# Editing a nanobody against MalT

The target is MalT, a helix-turn-helix transcriptional regulator from Micromonospora; the sequence here may cover just one domain.

Target sequence: MSDLVRGADERRADEPPKRPAGPERTLDEPLTERELTILRYLQSILSNVEIASELSLSVNTVKTHVRNIYRKLDATRRREAVRRARELRLI

The site combines the target's helical residues Arg40, Tyr41, Gln43, Glu50, Ser53, Glu54, Arg79 and Arg86 with its loop residues Lys18, Arg19, Ser44, Ile45 and Leu46. The binder is a 122-residue nanobody, with three variable loops (CDR1 to CDR3) on a framework.

Starting design: QVQLQESGGGLVQPGGSLTLSCAASGYTDLIRLMGWFRQAPGKENEGVAAIVFRTDKITYADSVKGRFTISRDNAKDTVYLRMNSLKPEDTAIYYCASLALHPELGYLYMYWGQGTQVTVSS

Modelled complex:
Amino acid sequence: MSDLVRGADERRADEPPKRPAGPERTLDEPLTERELTILRYLQSILSNVEIASELSLSVNTVKTHVRNIYRKLDATRRREAVRRARELRLI
Amino acid sequence: QVQLQESGGGLVQPGGSLTLSCAASGYTDLIRLMGWFRQAPGKENEGVAAIVFRTDKITYADSVKGRFTISRDNAKDTVYLRMNSLKPEDTAIYYCASLALHPELGYLYMYWGQGTQVTVSS
């Protein structure tokens, strides 16, 4: 399994996945477009407050999306959510 | 696509200093943030520092606060990590990363450099 952060594994010849918001082939409940956008920010070190600022959302809205992302990915932590999302090629 | 090139790694004694740089090229107007991650042998990657391009807001991991400083060259798409008071525990491969829009697909992607080794040892 790749790490939560894919620093060394990402090759310069590798383009971003052609299906960055790909079909939810492995999820019973698909991620929404807003959830995918937030998930991509979850790859960074930014806090939920900082993500909210970048997206012009309230912190509570971001927290709700993060909770839903975790539930849909069957994850309990950010690192796990990012790892599972990469394994499923959602990001 | 955004391309990232790190430099500045090397061998340094405990308590020493080192500055890493990361030059971005290709579609750099699409970059939303840049930052640094590191991976020590046998450990998971961890975020170290990031700077948001829209606001210049800076975030540090707790383990490096007060010792590391991230900065950005306003005239160039280059980000620096000045590392002071280095400890053996800071030994790792340091990766530059950028969260940027893909120029054709329009989605945010995390782009990574190749990494630069920092070794802190006597």
């Amino acid at each position: 399994m790749s790490d939560l952060v894919r620093g060394a594994d990402e090759r310069r010849a590798d383009e971003p996945p052609k299906r960055p918001a790909g079909p939810e082939r492995t999820l019973d409940e698909p991620l929404t477009e807003r959830e995918l956008t937030i998930l991509r920010y979850l790859q960074s070190i930014l806090s939920n407050v900082e993500i909210a600022s970048e997206l012009s959302l309230s912190v509570n809205t971001v927290k709700t999306h993060v909770r839903n992302i975790y539930r849909k990915l069957d994850a309990t932590r950010r690192r796990e959510a990012v790892r599972r999302a990469r394994e499923l090629r959602l990001i | 696509q955004v391309q990232l090139q790190e430099s500045g790694g090397g061998l340094v004694q405990p308590g020493g200093s080192l500055t890493l740089s990361c030059a971005a090229s290709g579609y750099t107007d699409l970059i939303r943030l840049m930052g640094w991650f590191r991976q020590a042998p046998g450990k998971e990657n961890e975020g170290v520092a990031a700077i948001v391009f829209r606001t210049d807001k800076i975030t540090y991991a707790d383990s490096v606060k007060g010792r590391f400083t991230i900065s950005r060259d306003n005239a160039k798409d280059t980000v620096y990590l000045r590392m002071n008071s280095l400890k053996p525990e800071d030994t790792a491969i340091y990766y530059c990363a950028s969260l940027a829009l893909h120029p054709e697909l329009g989605y945010l992607y995390m782009y990574w450099g190749q990494g630069t080794q920092v070794t802190v040892s006597s």

Numbering runs sequentially along each chain and follows no antibody scheme. All structures and outcomes here come from computation, not measurement.

## 1. R54K

Q: The binder's CDR2 Arg54 salt-bridges target Glu54 and hydrogen-bonds to the backbone of target Ser53. Would I regret ordering R54K?

A: Not really; predicted binding is about unchanged, and the starting design stays. Lysine only grazes target Glu54, which suggests that arginine's exact bonds are dispensable.

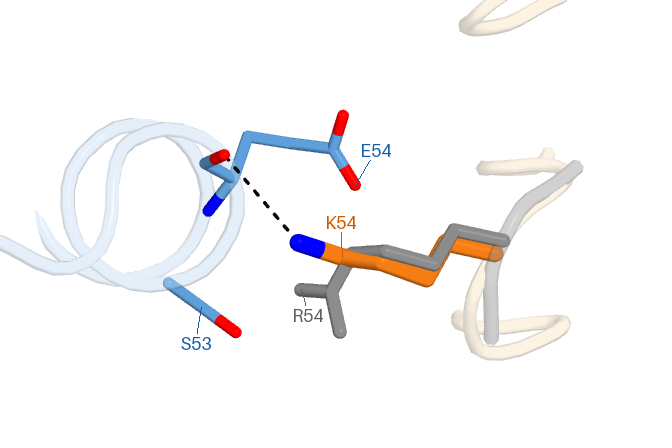
R54K beside target Ser53 and Glu54, with the old side chain gray, the new one orange and target residues blue. In every panel, a dashed line is a polar contact in that particular model; the discussion ignores those that don't recur across predictions.

## 2. Y111H

Q: The binder's Tyr111, in CDR3, just brushes target Pro16. Is Y111H an upgrade?

A: No, a predicted downgrade. Histidine finds no steady contact, the binder shifts, and other CDR3 residues lose contact with target Pro16 and Ser44. Tyrosine may help hold the loop in shape.

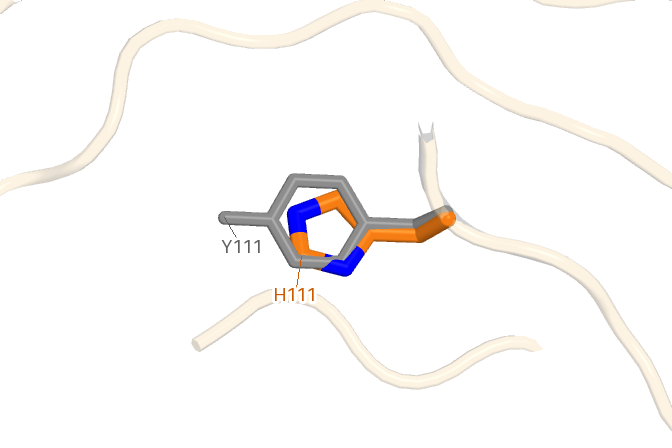
Y111H, with the old binder laid onto the new pose and no target residue near enough to draw.

## 3. V52K

Q: The binder's CDR2 Val52 rests against target Leu46 and Glu54. Is V52K tolerated without loss of affinity?

A: Yes, predicted affinity is about unchanged, though the edit is not kept. Lysine retains both contacts and salt-bridges target Glu50, but binder Arg54 loses its bridge and packing against target Ser44 is lost. Gains and losses may cancel.

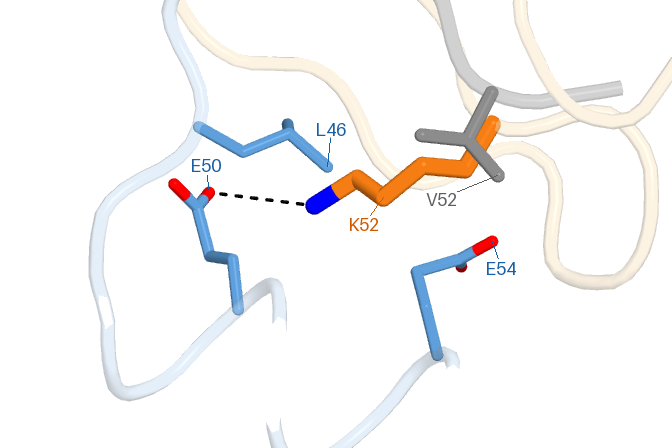
V52K with target Leu46, Glu50 and Glu54.

## 4. L108K

Q: The binder's CDR3 Leu108 lies against target Arg40 and Tyr41, and its backbone hydrogen-bonds to that arginine. Relative to the best design so far, would L108K be expected to raise or lower binding?

A: Lower it, most likely by a lot. The mutant has no reliably predicted placement. A positive charge beside target Arg40 is a plausible cause.

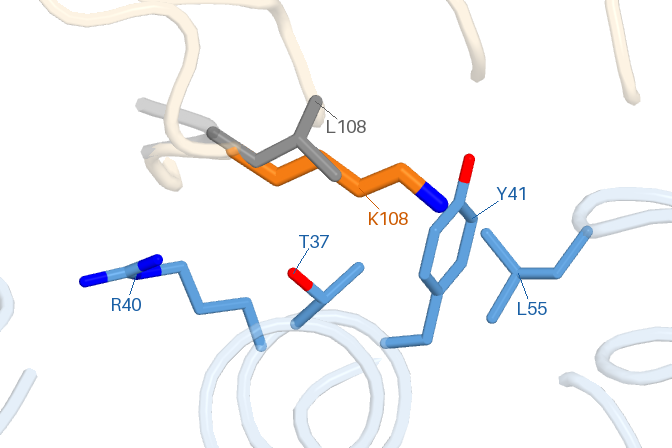
L108K laid onto the earlier pose, with target Thr37, Arg40, Tyr41 and Leu55.

## 5. K57V

Q: The binder's CDR2 Lys57 leans on target Glu50. Claim: the K57V mutant binds better than the best design so far. Agree or disagree?

A: Disagree; it is predicted to be about equal and is not kept. Valine still touches target Glu50 in a shifted pose, so a positive charge seems optional here.

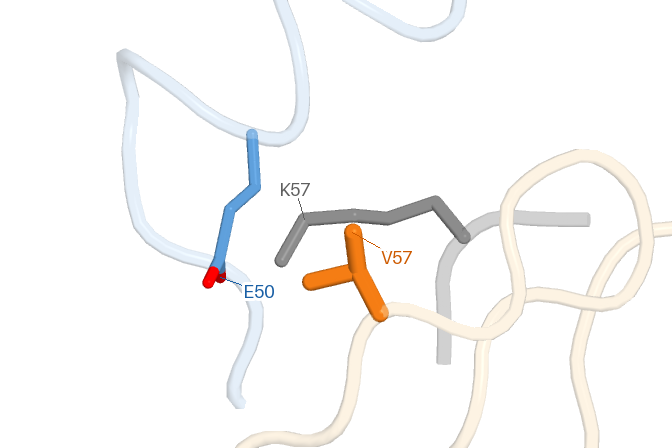
K57V with target Glu50.

## 6. Y109V

Q: The binder's CDR3 Tyr109 sits against target Pro16 and Pro17. Is Y109V something I'd regret ordering?

A: No, predicted binding improves greatly, and Y109V is carried forward. Valine makes no lasting target contact, and binder Met110 leaves target Ser44, so the contacts do not explain the gain. Perhaps a smaller side chain lets CDR3 settle more easily.

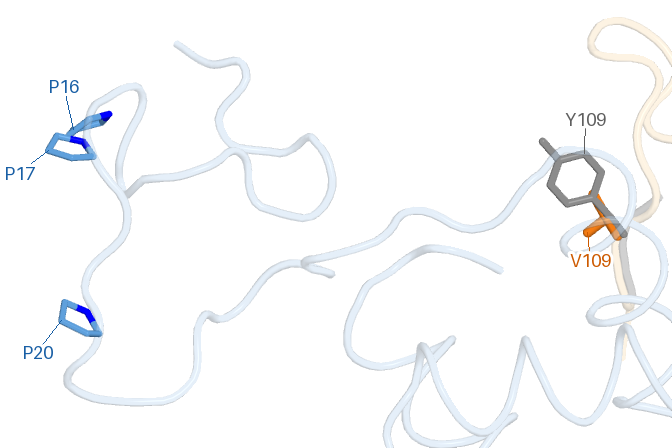
Y109V with target Pro16, Pro17 and Pro20.

## 7. L99D

Q: The binder's CDR3 Leu99 presses against target Arg40 and Tyr41. Is L99D an upgrade?

A: No, a large predicted downgrade, with no dependable model of the complex. Although aspartate could in principle pair with arginine, this patch probably needs nonpolar cover for the tyrosine ring and the arginine's carbon chain.

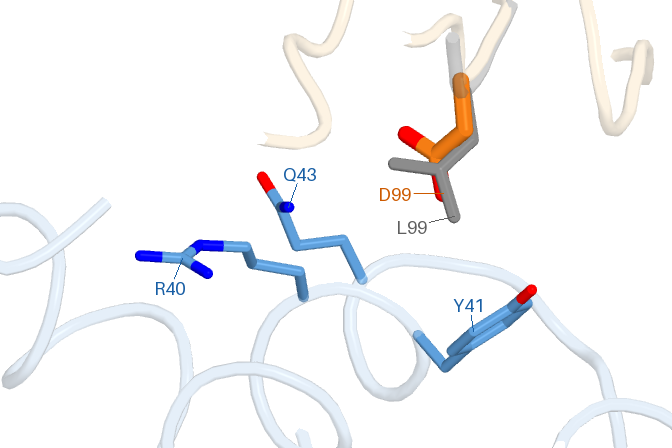
L99D laid onto the earlier pose, with target Arg40, Tyr41 and Gln43.

## 8. L33Y

Q: The binder's CDR1 Leu33 nestles among target Tyr41, Ser44 and Leu46. Is L33Y tolerated without loss of affinity?

A: No, predicted affinity falls sharply. Tyrosine keeps target Ser44 and Leu46, touches Ile45 and hydrogen-bonds to its backbone, but loses Tyr41. The new bond apparently cannot make up for a poorer fit.

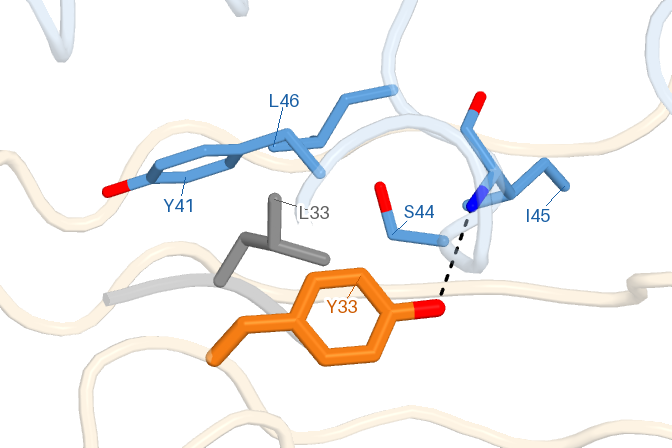
L33Y with target Tyr41, Ser44, Ile45 and Leu46.

## 9. L108F

Q: Binder Leu108 covers target Arg40 and Tyr41. Would L108F be expected to raise or lower binding?

A: Lower it, most likely. Phenylalanine keeps both contacts, reaches target Thr37 and makes a backbone hydrogen bond to target Arg40. These added contacts do not explain the decline; the ring may be too bulky.

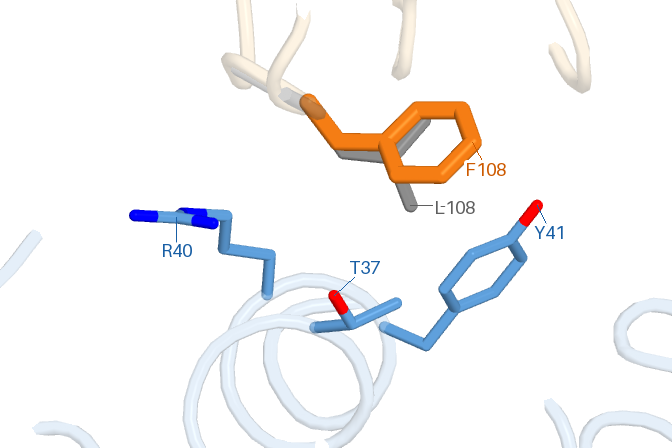
L108F with target Thr37, Arg40 and Tyr41, the old binder laid onto the new pose.

## 10. L33R

Q: Binder Leu33 touches target Tyr41, Ser44 and Leu46. Claim: the L33R mutant binds better than the best design so far. Agree or disagree?

A: Disagree; it is predicted to bind far worse, and no convincing pose emerges. A long, charged side chain probably fits badly in this largely nonpolar spot.

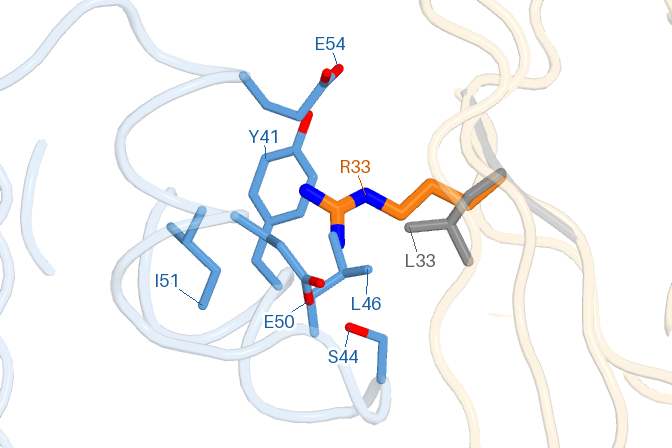
L33R laid onto the earlier pose, with target Tyr41, Ser44, Leu46, Glu50, Ile51 and Glu54.

## 11. T59F

Q: The binder's CDR2 Thr59 contacts target Ile45 and Glu50, hydrogen-bonding to the latter. Would I regret ordering T59F?

A: Probably; predicted binding gets worse. Phenylalanine keeps both neighbors and adds target Leu46, but loses the hydrogen bond. A hydroxyl likely suits the glutamate better than extra nonpolar surface does.

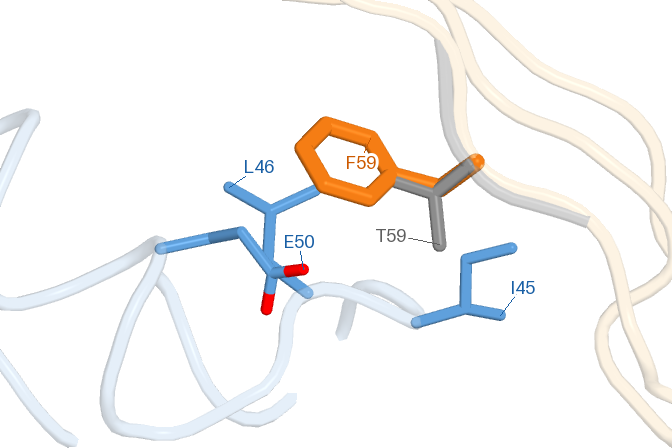
T59F with target Ile45, Leu46 and Glu50, the old binder laid onto the new pose.

## 12. I58T

Q: The binder's CDR2 Ile58 scarcely reaches target Glu50. Is I58T an upgrade?

A: Yes, a predicted upgrade, and I58T joins Y109V. Threonine also only skims target Glu50, while the pose shifts and binder Lys57 loses a salt bridge to that residue. The contacts offer no clear reason for the gain.

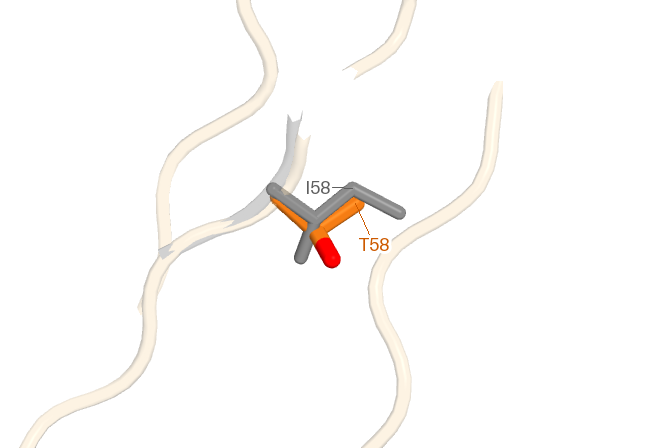
I58T, with the old binder laid onto the new pose and no target residue near enough to draw.

## 13. L108Y

Q: Binder Leu108 still rests on target Arg40 and Tyr41. Is L108Y tolerated without loss of affinity?

A: No, much predicted affinity is lost. Tyrosine makes the same contacts as phenylalanine, but the binder shifts and its framework Asn45 loses a backbone hydrogen bond to target Arg79. The extra bulk may push the nanobody out of position.

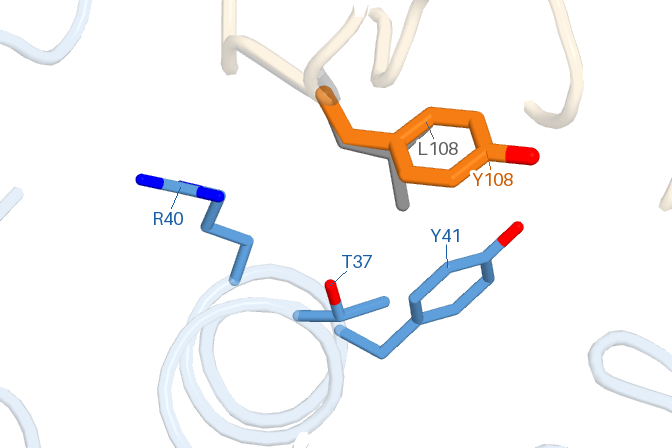
L108Y with target Thr37, Arg40 and Tyr41, the old binder laid onto the new pose.

## 14. A50W

Q: The binder's CDR2 Ala50 lightly touches target Ile45 and Leu46. Would A50W be expected to raise or lower binding?

A: Lower it, most likely steeply. Tryptophan meets target Ser44 and Ile45, but the pose moves: binder Leu33 loses target Ser44, and binder Leu99 loses target Arg40 and Tyr41. The large ring seems to act as a wedge.

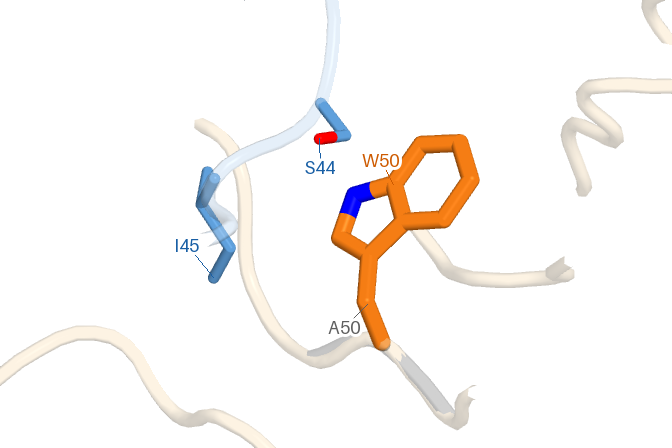
A50W with target Ser44 and Ile45, the old binder laid onto the new pose.

## 15. L108Q

Q: Binder Leu108 contacts target Arg40 and Tyr41. Claim: the L108Q mutant binds better than the best design so far. Agree or disagree?

A: Disagree; predicted binding is about equal, so leucine stays. Glutamine holds both contacts in a shifted pose. Moderate size and a lack of charge may matter more here than being nonpolar.

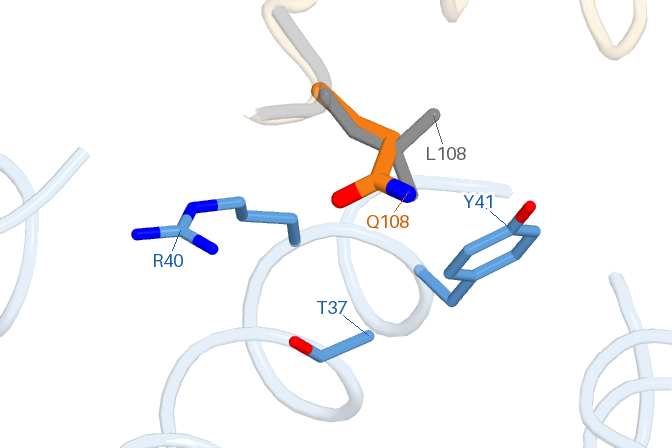
L108Q with target Thr37, Arg40 and Tyr41.

## 16. R54F

Q: Binder Arg54 now hydrogen-bonds to both the backbone and side chain of target Ser53 and salt-bridges target Glu54. Is R54F something I'd regret ordering?

A: Probably; predicted binding gets much worse. Phenylalanine finds no stable contact, and the binder shifts. Since lysine is tolerated, this position likely needs a flexible, positive side chain near the target's glutamate.

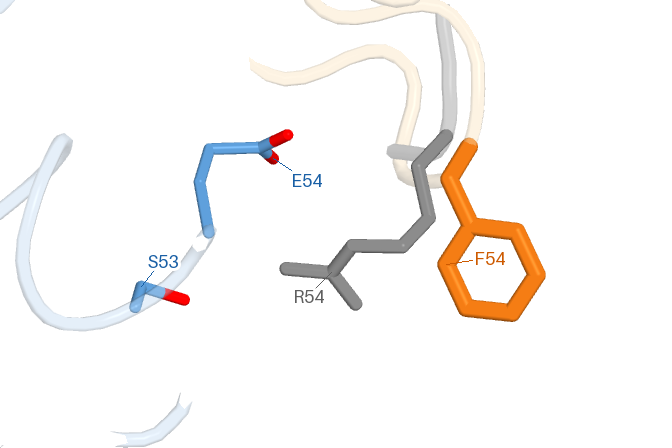
R54F with target Ser53 and Glu54.

## 17. L33F

Q: Binder Leu33 sits among target Tyr41, Ser44 and Leu46. Is L33F an upgrade?

A: No, a large predicted downgrade. Phenylalanine keeps target Ser44 and Leu46 but loses Tyr41. In the shifted pose, binder Arg32, Phe37 and Lys57 gain contacts with target Tyr41, Gln43 and Glu50 respectively, while binder Asn45 loses its bond to target Arg79. With tyrosine and arginine also faring badly, excess size is the likely common problem.

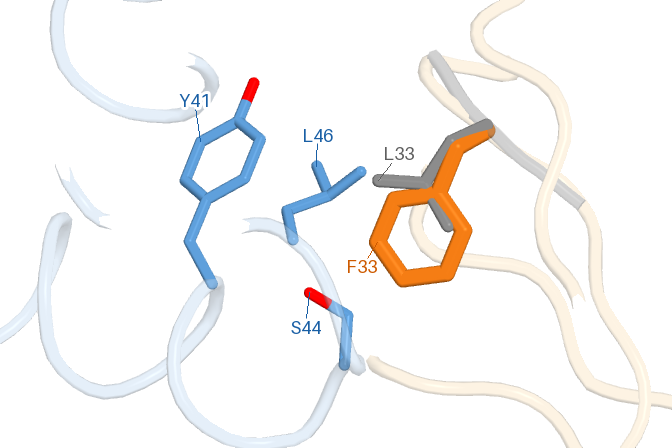
L33F with target Tyr41, Ser44 and Leu46.

## 18. L108I

Q: Binder Leu108 lies on target Arg40 and Tyr41. Is L108I, a swap for its isomer, tolerated without loss of affinity?

A: No, predicted affinity drops greatly, and the mutant cannot be placed with confidence. Isoleucine branches right next to the backbone, unlike leucine and glutamine, which may distort the loop or spoil its fit.

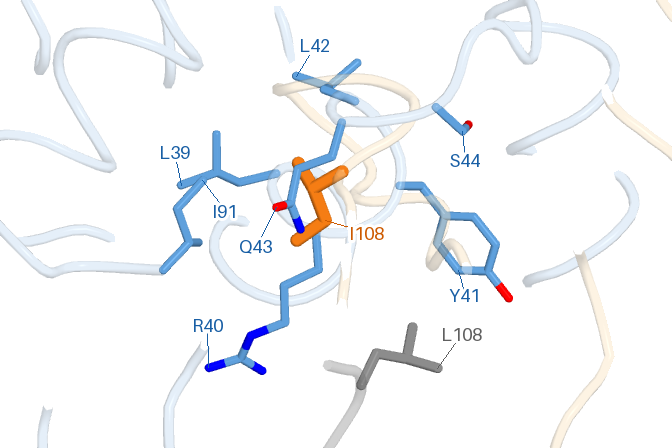
L108I laid onto the earlier pose, with target Leu39 through Ser44 and Ile91.

## 19. H102N

Q: The binder's CDR3 His102 touches target Pro16 in the starting design but has no steady partner in the best design so far. Would H102N be expected to raise or lower binding?

A: Raise it, most likely, and the edit is kept. Asparagine has no steady target partner either, so the contacts leave the gain unexplained. An effect on loop shape is possible.

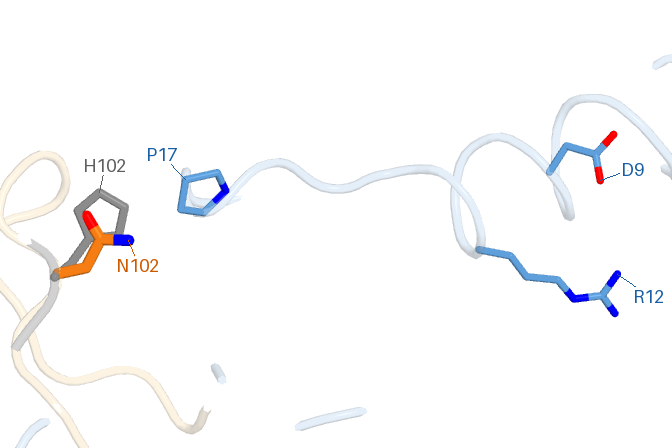
H102N with target Asp9, Arg12 and Pro17.

## What this target wants from a binder

The best design overall is I58T/H102N/Y109V. It is predicted to bind far better than the start, with a confidently modelled interface.

Final design: QVQLQESGGGLVQPGGSLTLSCAASGYTDLIRLMGWFRQAPGKENEGVAAIVFRTDKTTYADSVKGRFTISRDNAKDTVYLRMNSLKPEDTAIYYCASLALNPELGYLVMYWGQGTQVTVSS

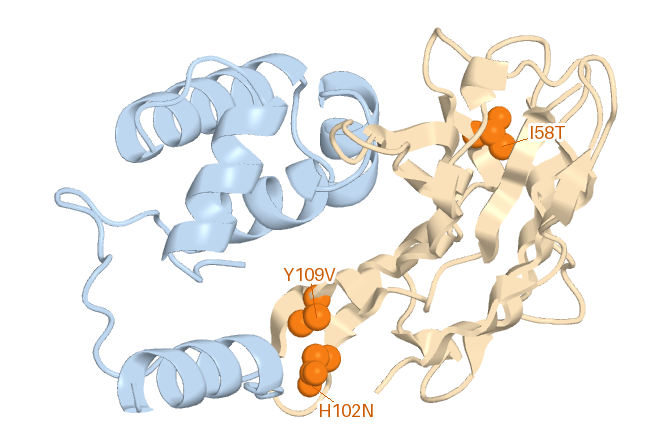
The final complex, with the target pale blue, the binder pale orange and side chains that differ from the start as orange spheres.

The predictions favor three binder leucines at the core of the interface. Leu33 fits among target Tyr41, Ser44 and Leu46, where every larger replacement tried fares far worse. Binder Leu99 and Leu108 cover target Arg40 and Tyr41. Position 99 prefers leucine to aspartate, and position 108 appears to need a medium-sized, uncharged side chain with no branch next to the backbone, such as leucine or glutamine.

Facing target Glu50, Ser53 and Glu54, the predictions favor polar partners: arginine or lysine at binder position 54 and a hydrogen-bonding threonine at 59. Binder positions 52 and 57 each tolerate the one edit tried, while 50 probably needs to stay small. Binder Tyr107 meets target Arg19 and Arg40, binder Met110 meets target Gln43 and Ser44, and binder Glu44 salt-bridges target Arg79, though no mutant tests these positions.

All the predicted gains come from smaller side chains at binder positions 58, 102 and 109, which end up with little or no target contact. The predictions therefore favor keeping the core and adjusting its surroundings, while retaining binder Tyr111. They disfavor aromatic rings at binder positions 33, 50, 54, 59 and 108, charges in place of the core leucines, and isoleucine at 108.